The ComEA-related competence protein from Thermus offers a binder an awkward piece of chemistry. The site spans helices and loops where charged side chains of both signs sit among a few nonpolar ones. Covering such a surface means displacing water from polar groups, and a nanobody has to repay that cost with well-placed interactions of its own.

The target sequence is: MRVEALGKVAPLPQAQTPVSLNEASLEELMALPGIGPVLARRIVEGRPYARVEDLLKVKGIGPATLERLRPYLRP

The starting nanobody is: EVQLVESGGGLVQPGRSLTLSCAASGFTTSNENMGWYRQAPGKQRELVAAIYRDGTNYADSVKGRFTISRDNAKNSIYLQMNSLRPEDTALYYCAAVKEDSSHRTYWGQGTQVTVSS

Folding the sequences together gives this model.
Amino acid sequence: MRVEALGKVAPLPQAQTPVSLNEASLEELMALPGIGPVLARRIVEGRPYARVEDLLKVKGIGPATLERLRPYLRP
Amino acid sequence: EVQLVESGGGLVQPGRSLTLSCAASGFTTSNENMGWYRQAPGKQRELVAAIYRDGTNYADSVKGRFTISRDNAKNSIYLQMNSLRPEDTALYYCAAVKEDSSHRTYWGQGTQVTVSS
Repeated sequence: MRVEALGKVAPLPQAQTPVSLNEASLEELMALPGIGPVLARRIVEGRPYARVEDLLKVKGIGPATLERLRPYLRP
Repeated sequence: EVQLVESGGGLVQPGRSLTLSCAASGFTTSNENMGWYRQAPGKQRELVAAIYRDGTNYADSVKGRFTISRDNAKNSIYLQMNSLRPEDTALYYCAAVKEDSSHRTYWGQGTQVTVSS
């Protein structure tokens, strides 16, 4: 089997698709780095969000956490 | 049954104003997070304005032009849209996030706003 001769096909994980703060399921939110059941529920409770930065209103999410999550998110 | 009914959309010239209304039934709006979303053809639906128990929030593209408000006596929310631009053309939806164990979002059917010469 010659993977290189066929041109490499890297798996494209769904992690490249931004997670919606306003529409994602609890399961999708919990797939985010550092987001467990407690934070995921707090995110849902704070809906709706106009901007990703509005996550700072959520207890337990500070600026460092926001910056880590930003590449994975949209509102 | 929870129901949200939008009205007030229409065709308007750039620079003009419209007021959208959303009448709610099946729940009381006073303590619920609610908002207006819009969706243009081929685009993702986006939040335009939100109203919470103790505050409001706006998308950057509408800040200073749009105002969300709530009238508890009429169990309704409104969106005042001033200085309308062609980019504001979209189907506008009212939404409510119920404060219960499900935290379900309820959607209206939408009202069309078209801003064109």

Residues are numbered sequentially along each chain, without an antibody numbering scheme. All structures and binding effects described here are computed, and none has been measured.

## Design 1: N57H

The N57H mutant is classed as affinity-reducing in the prediction. In the starting design, our first template, Asn57 in the binder's CDR2 makes a hydrogen bond to target Asp54. With histidine there, the complex has no reliable modelled pose. Histidine can form hydrogen bonds too, but its ring may not fit where the smaller amide does.

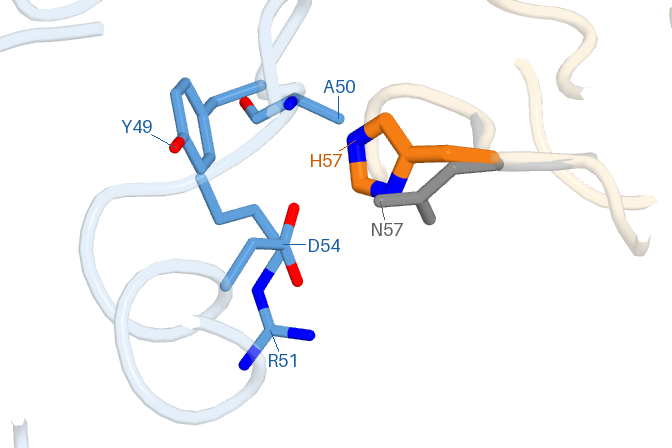
N57H laid onto the template's pose, with the old side chain in gray, the new one in orange, and target Tyr49, Ala50, Arg51 and Asp54 in blue. These views use one predicted model apiece and draw its polar contacts as dashes; the discussion ignores those that don't recur across predictions.

## Design 2: N57Y

Against the template, N57Y is predicted to make the nanobody a poorer binder. The amide that bonds to target Asp54 is gone, and the nanobody's placement again becomes uncertain. Tyrosine holds its hydroxyl much farther from the backbone, probably too far to reproduce that bond. The binder keeps Asn57.

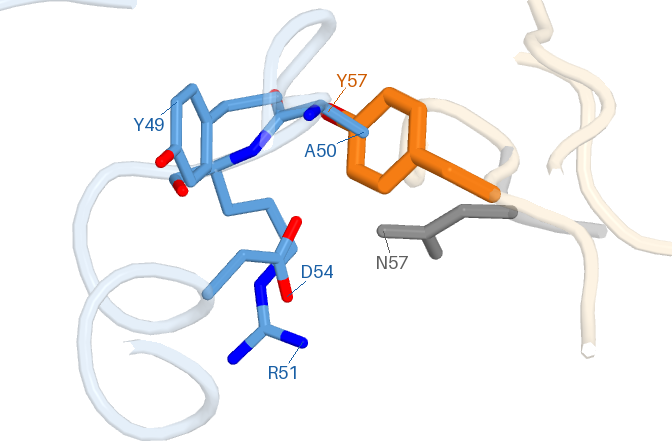
N57Y superimposed on the template's pose, beside target Tyr49, Ala50, Arg51 and Asp54.

## Design 3: E99L

Looking at E99L, the computed binding verdict is favorable. Glu99 in the binder's CDR3 has no stable contact with the target, while leucine just grazes target Glu45. So light a touch explains little, and the benefit may come from removing a negative charge near an acidic target residue. E99L joins the template.

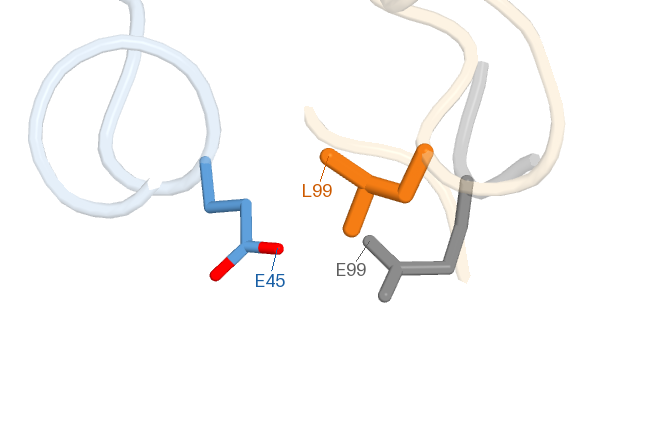
E99L next to target Glu45.

## Design 4: E32T

For the E32T variant, predicted affinity declines. Neither glutamate nor threonine at this CDR1 position has a lasting contact with the target, so the contacts do not explain the loss. An effect on loop shape or overall charge is possible. Glu32 stays in the template.

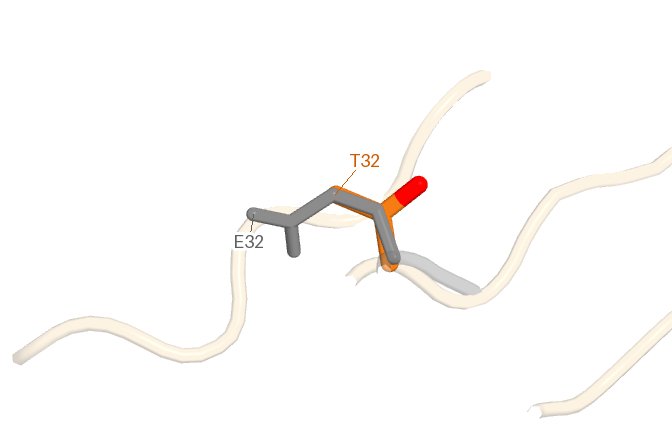
E32T, with no target residue near enough to draw.

## Design 5: Y52M

The prediction classes Y52M as strongly affinity-reducing. The binder's Tyr52, in CDR2, rests against target Pro48 and makes hydrogen bonds to that residue's backbone and to target Lys57. The methionine variant yields no dependable pose. Aromatic rings pack well against proline, and a flexible chain may be a poor substitute for that flat face. Tyrosine is retained.

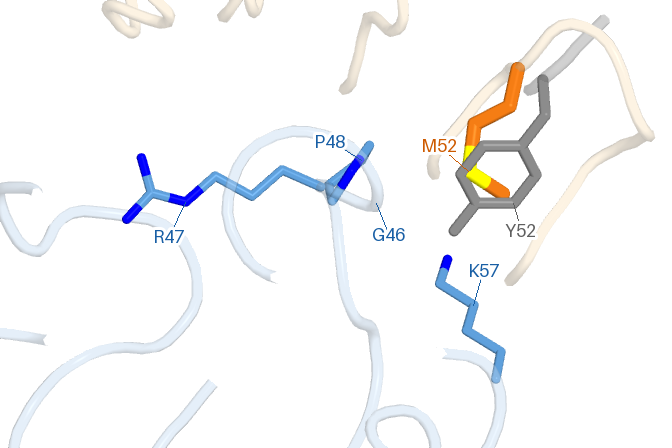
Y52M among target Gly46, Arg47, Pro48 and Lys57.

## Design 6: K98L/H103Y

Compared with the template, K98L/H103Y is predicted to give a far better binder. Both mutations lie in CDR3. Position 98 has no persistent target contact before or after. His103 packs only against target Val44, whereas Tyr103 spreads across target Leu26, Arg41, Val44 and Glu45. The binder's framework Trp107 also gains a contact with target Glu23.

The larger ring plausibly suits this helical patch, where the carbon stretches of arginine and glutamate extend the nonpolar surface of leucine and valine. Still, the mutations arrive together, so neither can claim the gain alone. Both join E99L in the template.

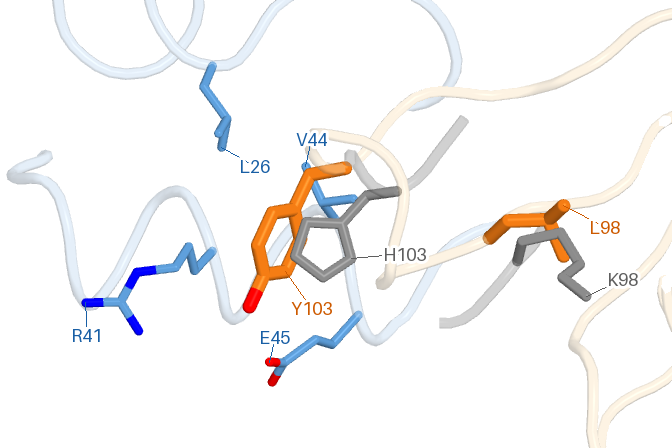
K98L/H103Y with target Leu26, Arg41, Val44 and Glu45.

## Design 7: Y52E/Y58V

For Y52E/Y58V, the modelled verdict on binding is strongly unfavorable. In the template's CDR2, Tyr52 lies against target Pro48 and bonds to its backbone, while Tyr58 uses its own backbone to bond to target Arg51. The double mutant cannot be placed with confidence. Glutamate is probably a poor partner for proline, and valine might disturb the backbone at binder position 58, but their effects cannot be separated. Neither is kept.

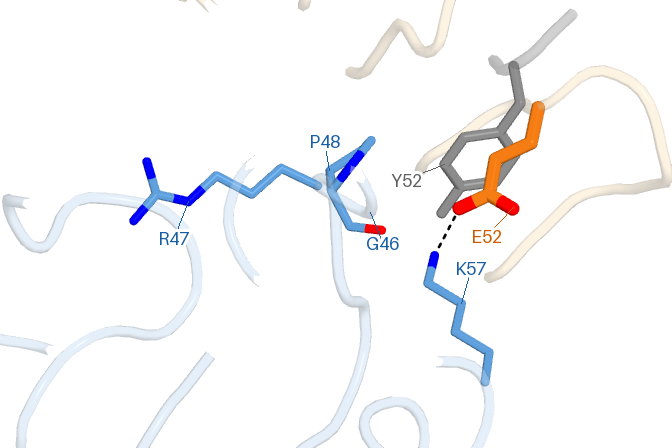
The Y52E mutation beside target Gly46, Arg47, Pro48 and Lys57.

## Design 8: Y103L

With Y103L, computed affinity holds about steady. Leucine in this CDR3 position keeps the packing against target Arg41, Val44 and Glu45, though it no longer reaches Leu26. This suggests that a sizeable hydrophobic side chain is enough here, with no strict need for a ring or a hydroxyl. With no clear gain, the template keeps Tyr103.

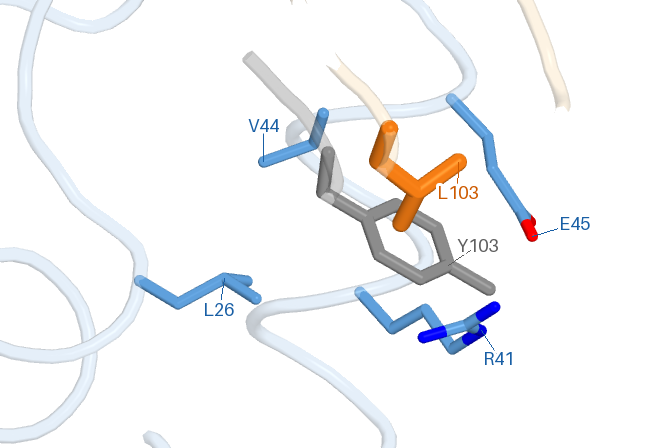
Y103L facing target Leu26, Arg41, Val44 and Glu45.

## Design 9: N33E

N33E is classed as sharply reducing predicted affinity. Asn33 in the binder's CDR1 makes hydrogen bonds to the backbone of target Glu45 and Arg47, and the glutamate variant has no trustworthy pose. An amide can donate hydrogen bonds to backbone carbonyls, which a carboxylate cannot. Glutamate's extra length and its charge near target Glu45 may add to the trouble. Asn33 stays.

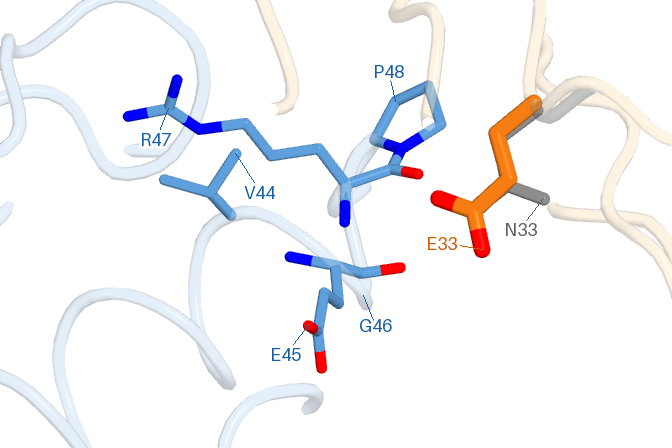
N33E laid onto the template's pose, along target Val44, Glu45, Gly46, Arg47 and Pro48.

## Design 10: S102T

Against the template, S102T is predicted to leave binding essentially unchanged. Although it neighbors Tyr103 in the binder's CDR3, position 102 makes no consistent target contact as either serine or threonine. The extra methyl group seems to have little to gain or disturb, and it is not carried forward.

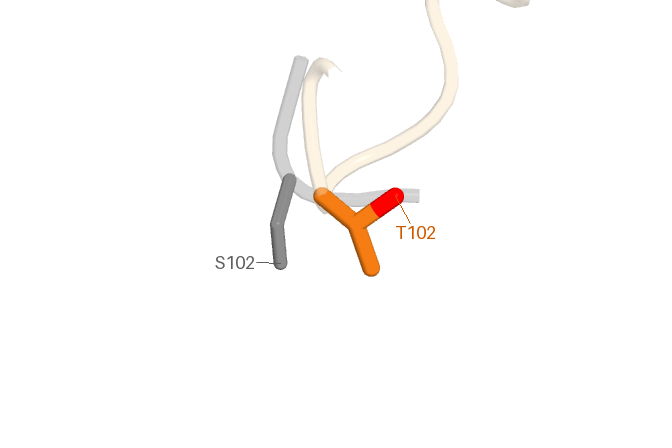
S102T, with no target residue close enough to appear.

## Design 11: A50W/Y58D

Looking at A50W/Y58D, the expected effect on binding is very unfavorable. The binder's Ala50, in CDR2, tucks against target Pro48, and its Tyr58 backbone bonds to target Arg51. After both mutations, no convincing arrangement of the complex emerges. Tryptophan may overfill a space suited to a methyl group, though losing Tyr58 could also contribute. The template is unchanged.

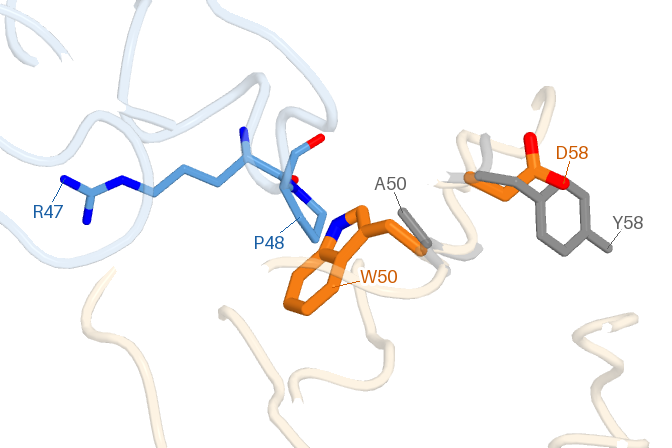
A50W/Y58D overlaid on the template's pose, near target Arg47 and Pro48.

## Design 12: N57K

For the N57K variant, predicted affinity falls steeply. A lysine near target Asp54 might look like a ready salt bridge, but it only brushes the residue to which asparagine makes a hydrogen bond. The binder also loses the bond from its Tyr58 backbone to target Arg51, and the packing of its Leu99 and Tyr103 against target Glu45 and Leu26, respectively.

Binder Tyr52 regains a hydrogen bond to target Lys57, which is evidently not enough. The scattered changes suggest that the long side chain shifts how the nanobody sits, and the mutation is dropped.

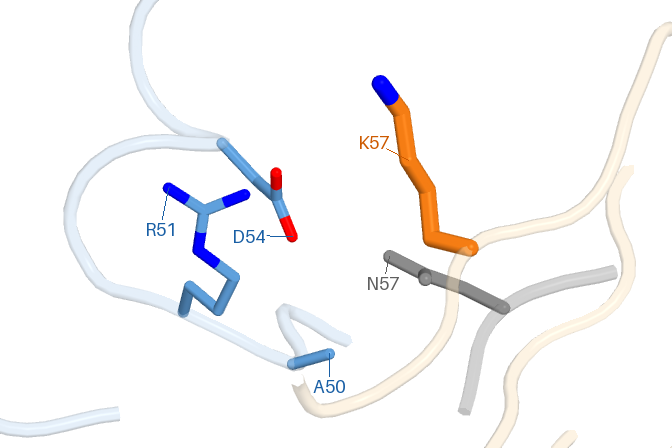
N57K with target Ala50, Arg51 and Asp54.

## Design 13: N33L

The N33L mutant is computed to be strongly affinity-reducing. Leucine is close to asparagine in size, but its side chain cannot make the hydrogen bonds to the backbone of target Glu45 and Arg47, and the binding pose becomes uncertain. Together with N33E, this suggests that the position needs the amide's bonding pattern. The template keeps its asparagine.

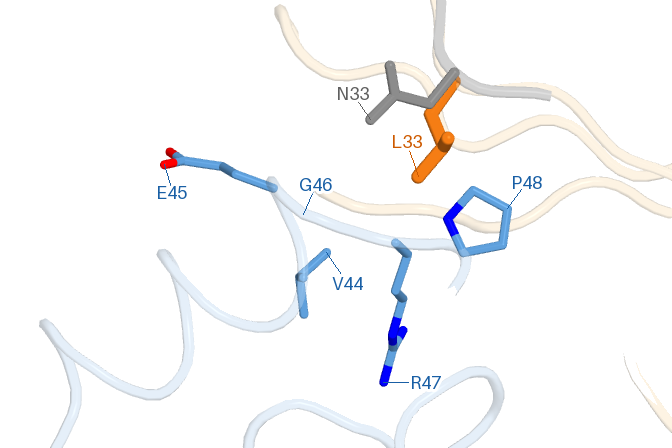
N33L placed on the template's pose, beside target Val44, Glu45, Gly46, Arg47 and Pro48.

## Design 14: E32T/V97A

Relative to the template, E32T/V97A is expected to be a poorer binder. Binder position 32 remains without a stable contact. In CDR3, Val97 packs against target Arg47, which alanine hardly reaches, and binder Tyr103 loses its contact with target Glu45. Thinner packing is a plausible cost, but E32T alone is already unfavorable on an earlier template, so V97A's share is unclear. Neither is adopted.

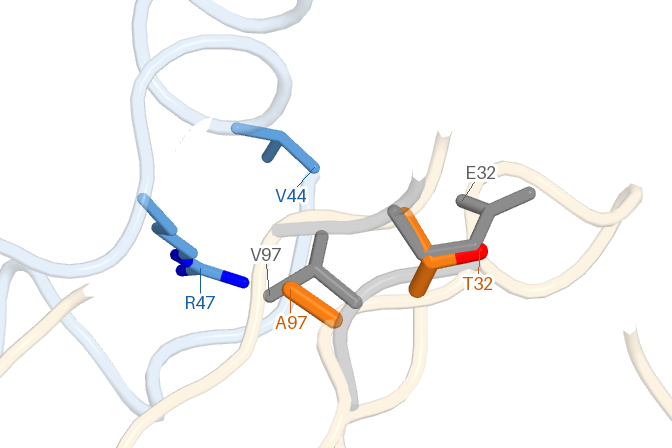
E32T/V97A with target Val44 and Arg47.

## Design 15: N57Q

For N57Q, the predicted binding verdict is strongly unfavorable. Glutamine offers the same amide one carbon farther out, and it rests against target Asp54 without making the hydrogen bond. The binder's Arg45 salt bridge and Trp107 packing, both with target Glu23, disappear, as does its Tyr58 backbone bond to target Arg51. Binder Tyr52 again picks up a bond to target Lys57.

Histidine, tyrosine, lysine and glutamine are all larger than asparagine and all fare worse, so exact reach appears to matter here. Asn57 remains in the template.

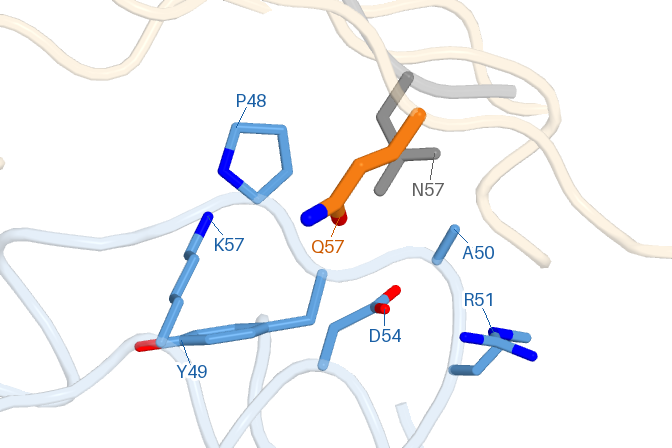
N57Q among target Pro48, Tyr49, Ala50, Arg51, Asp54 and Lys57.

## Design 16: M34L/Y103K

With M34L/Y103K, modelled affinity declines. Position 34 in CDR1 only skims target Pro48, whether methionine or leucine. In CDR3, Lys103 still packs against target Val44 and Glu45 and adds a salt bridge to Glu45, but gives up target Leu26 and Arg41. A surface salt bridge may not repay the lost packing, although M34L could share the blame. Both are set aside.

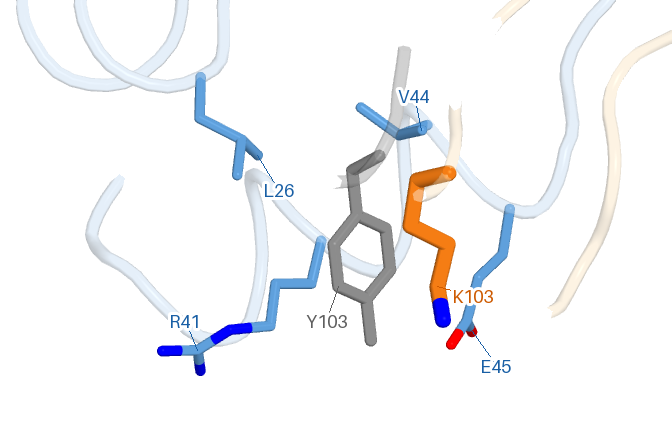
The Y103K mutation opposite target Leu26, Arg41, Val44 and Glu45.

## Design 17: Y52F

The prediction classes Y52F as roughly affinity-neutral. Removing the hydroxyl costs the binder a hydrogen bond to the backbone of target Pro48, but the ring still lies against that proline. Set beside the large loss with methionine, this points to the aromatic face as the important part of the side chain. Tyr52 stays in the template.

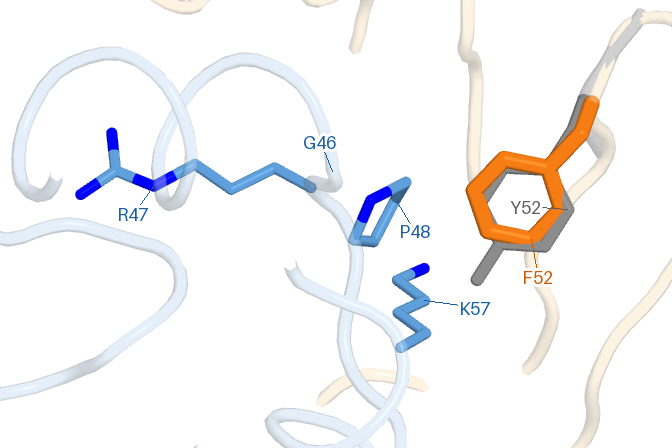
Y52F alongside target Gly46, Arg47, Pro48 and Lys57.

## Design 18: L99V

Against the template, L99V is predicted to bind about equally well. The template's Leu99, in CDR3, packs against target Glu45, and the shorter valine does too. That fits the idea that this position benefits from a nonpolar side chain in place of an acid, with some freedom of shape. Leucine is retained.

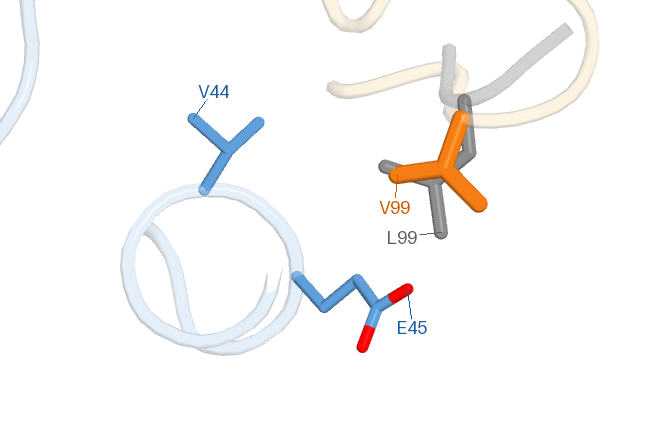
L99V near target Val44 and Glu45.

## The best design

The overall best is design 6, which carries K98L/E99L/H103Y relative to the start. It is predicted to bind far better than the starting nanobody, and its interface is modelled with confidence.

Its sequence is: EVQLVESGGGLVQPGRSLTLSCAASGFTTSNENMGWYRQAPGKQRELVAAIYRDGTNYADSVKGRFTISRDNAKNSIYLQMNSLRPEDTALYYCAAVLLDSSYRTYWGQGTQVTVSS

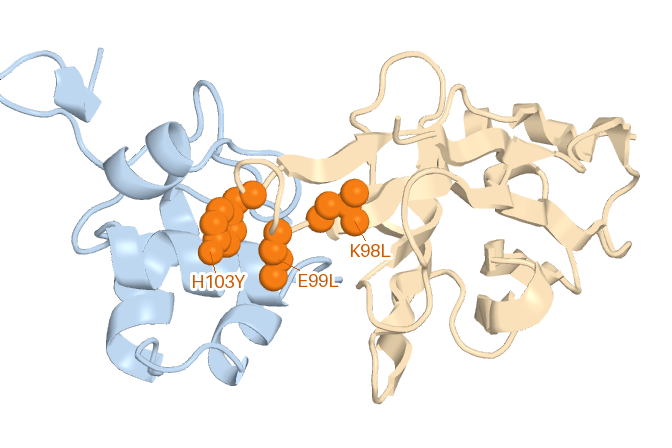
The whole final complex, with the target in pale blue, the binder in pale orange and the K98L/E99L/H103Y side chains as orange spheres.

## What this target wants

The predictions favor a precise fit around the target's Pro48 loop and the residues flanking it. On the binder, that means asparagine at 33 to bond with the target backbone, asparagine at 57 to meet target Asp54, and tyrosine or phenylalanine at 52 to cover the proline. The binder's Ala50, Tyr58 and Val97 are sensible to keep, although each is changed only alongside another mutation. Its Glu32 is preferred to threonine for reasons the contacts do not reveal.

Against the target's helical patch, the predictions favor hydrophobic CDR3 side chains and allow more latitude: tyrosine or leucine at 103, and leucine or valine at 99. Leu98 accompanies them, with its own contribution unknown. The framework adds contacts that no mutation here tests, including binder Leu47 against the target's Pro48 loop and salt bridges from binder Arg45 and Asp60 to target Glu23 and Arg51, respectively.

The choices to avoid on the binder are a larger side chain at 57, an acid or a purely nonpolar group at 33, loss of the ring at 52 and glutamate at 99. Neither design that puts lysine beside a target acid improves predicted binding. For all the charge on this surface, the predictions favor short, accurately placed amides supported by aromatic and nonpolar packing.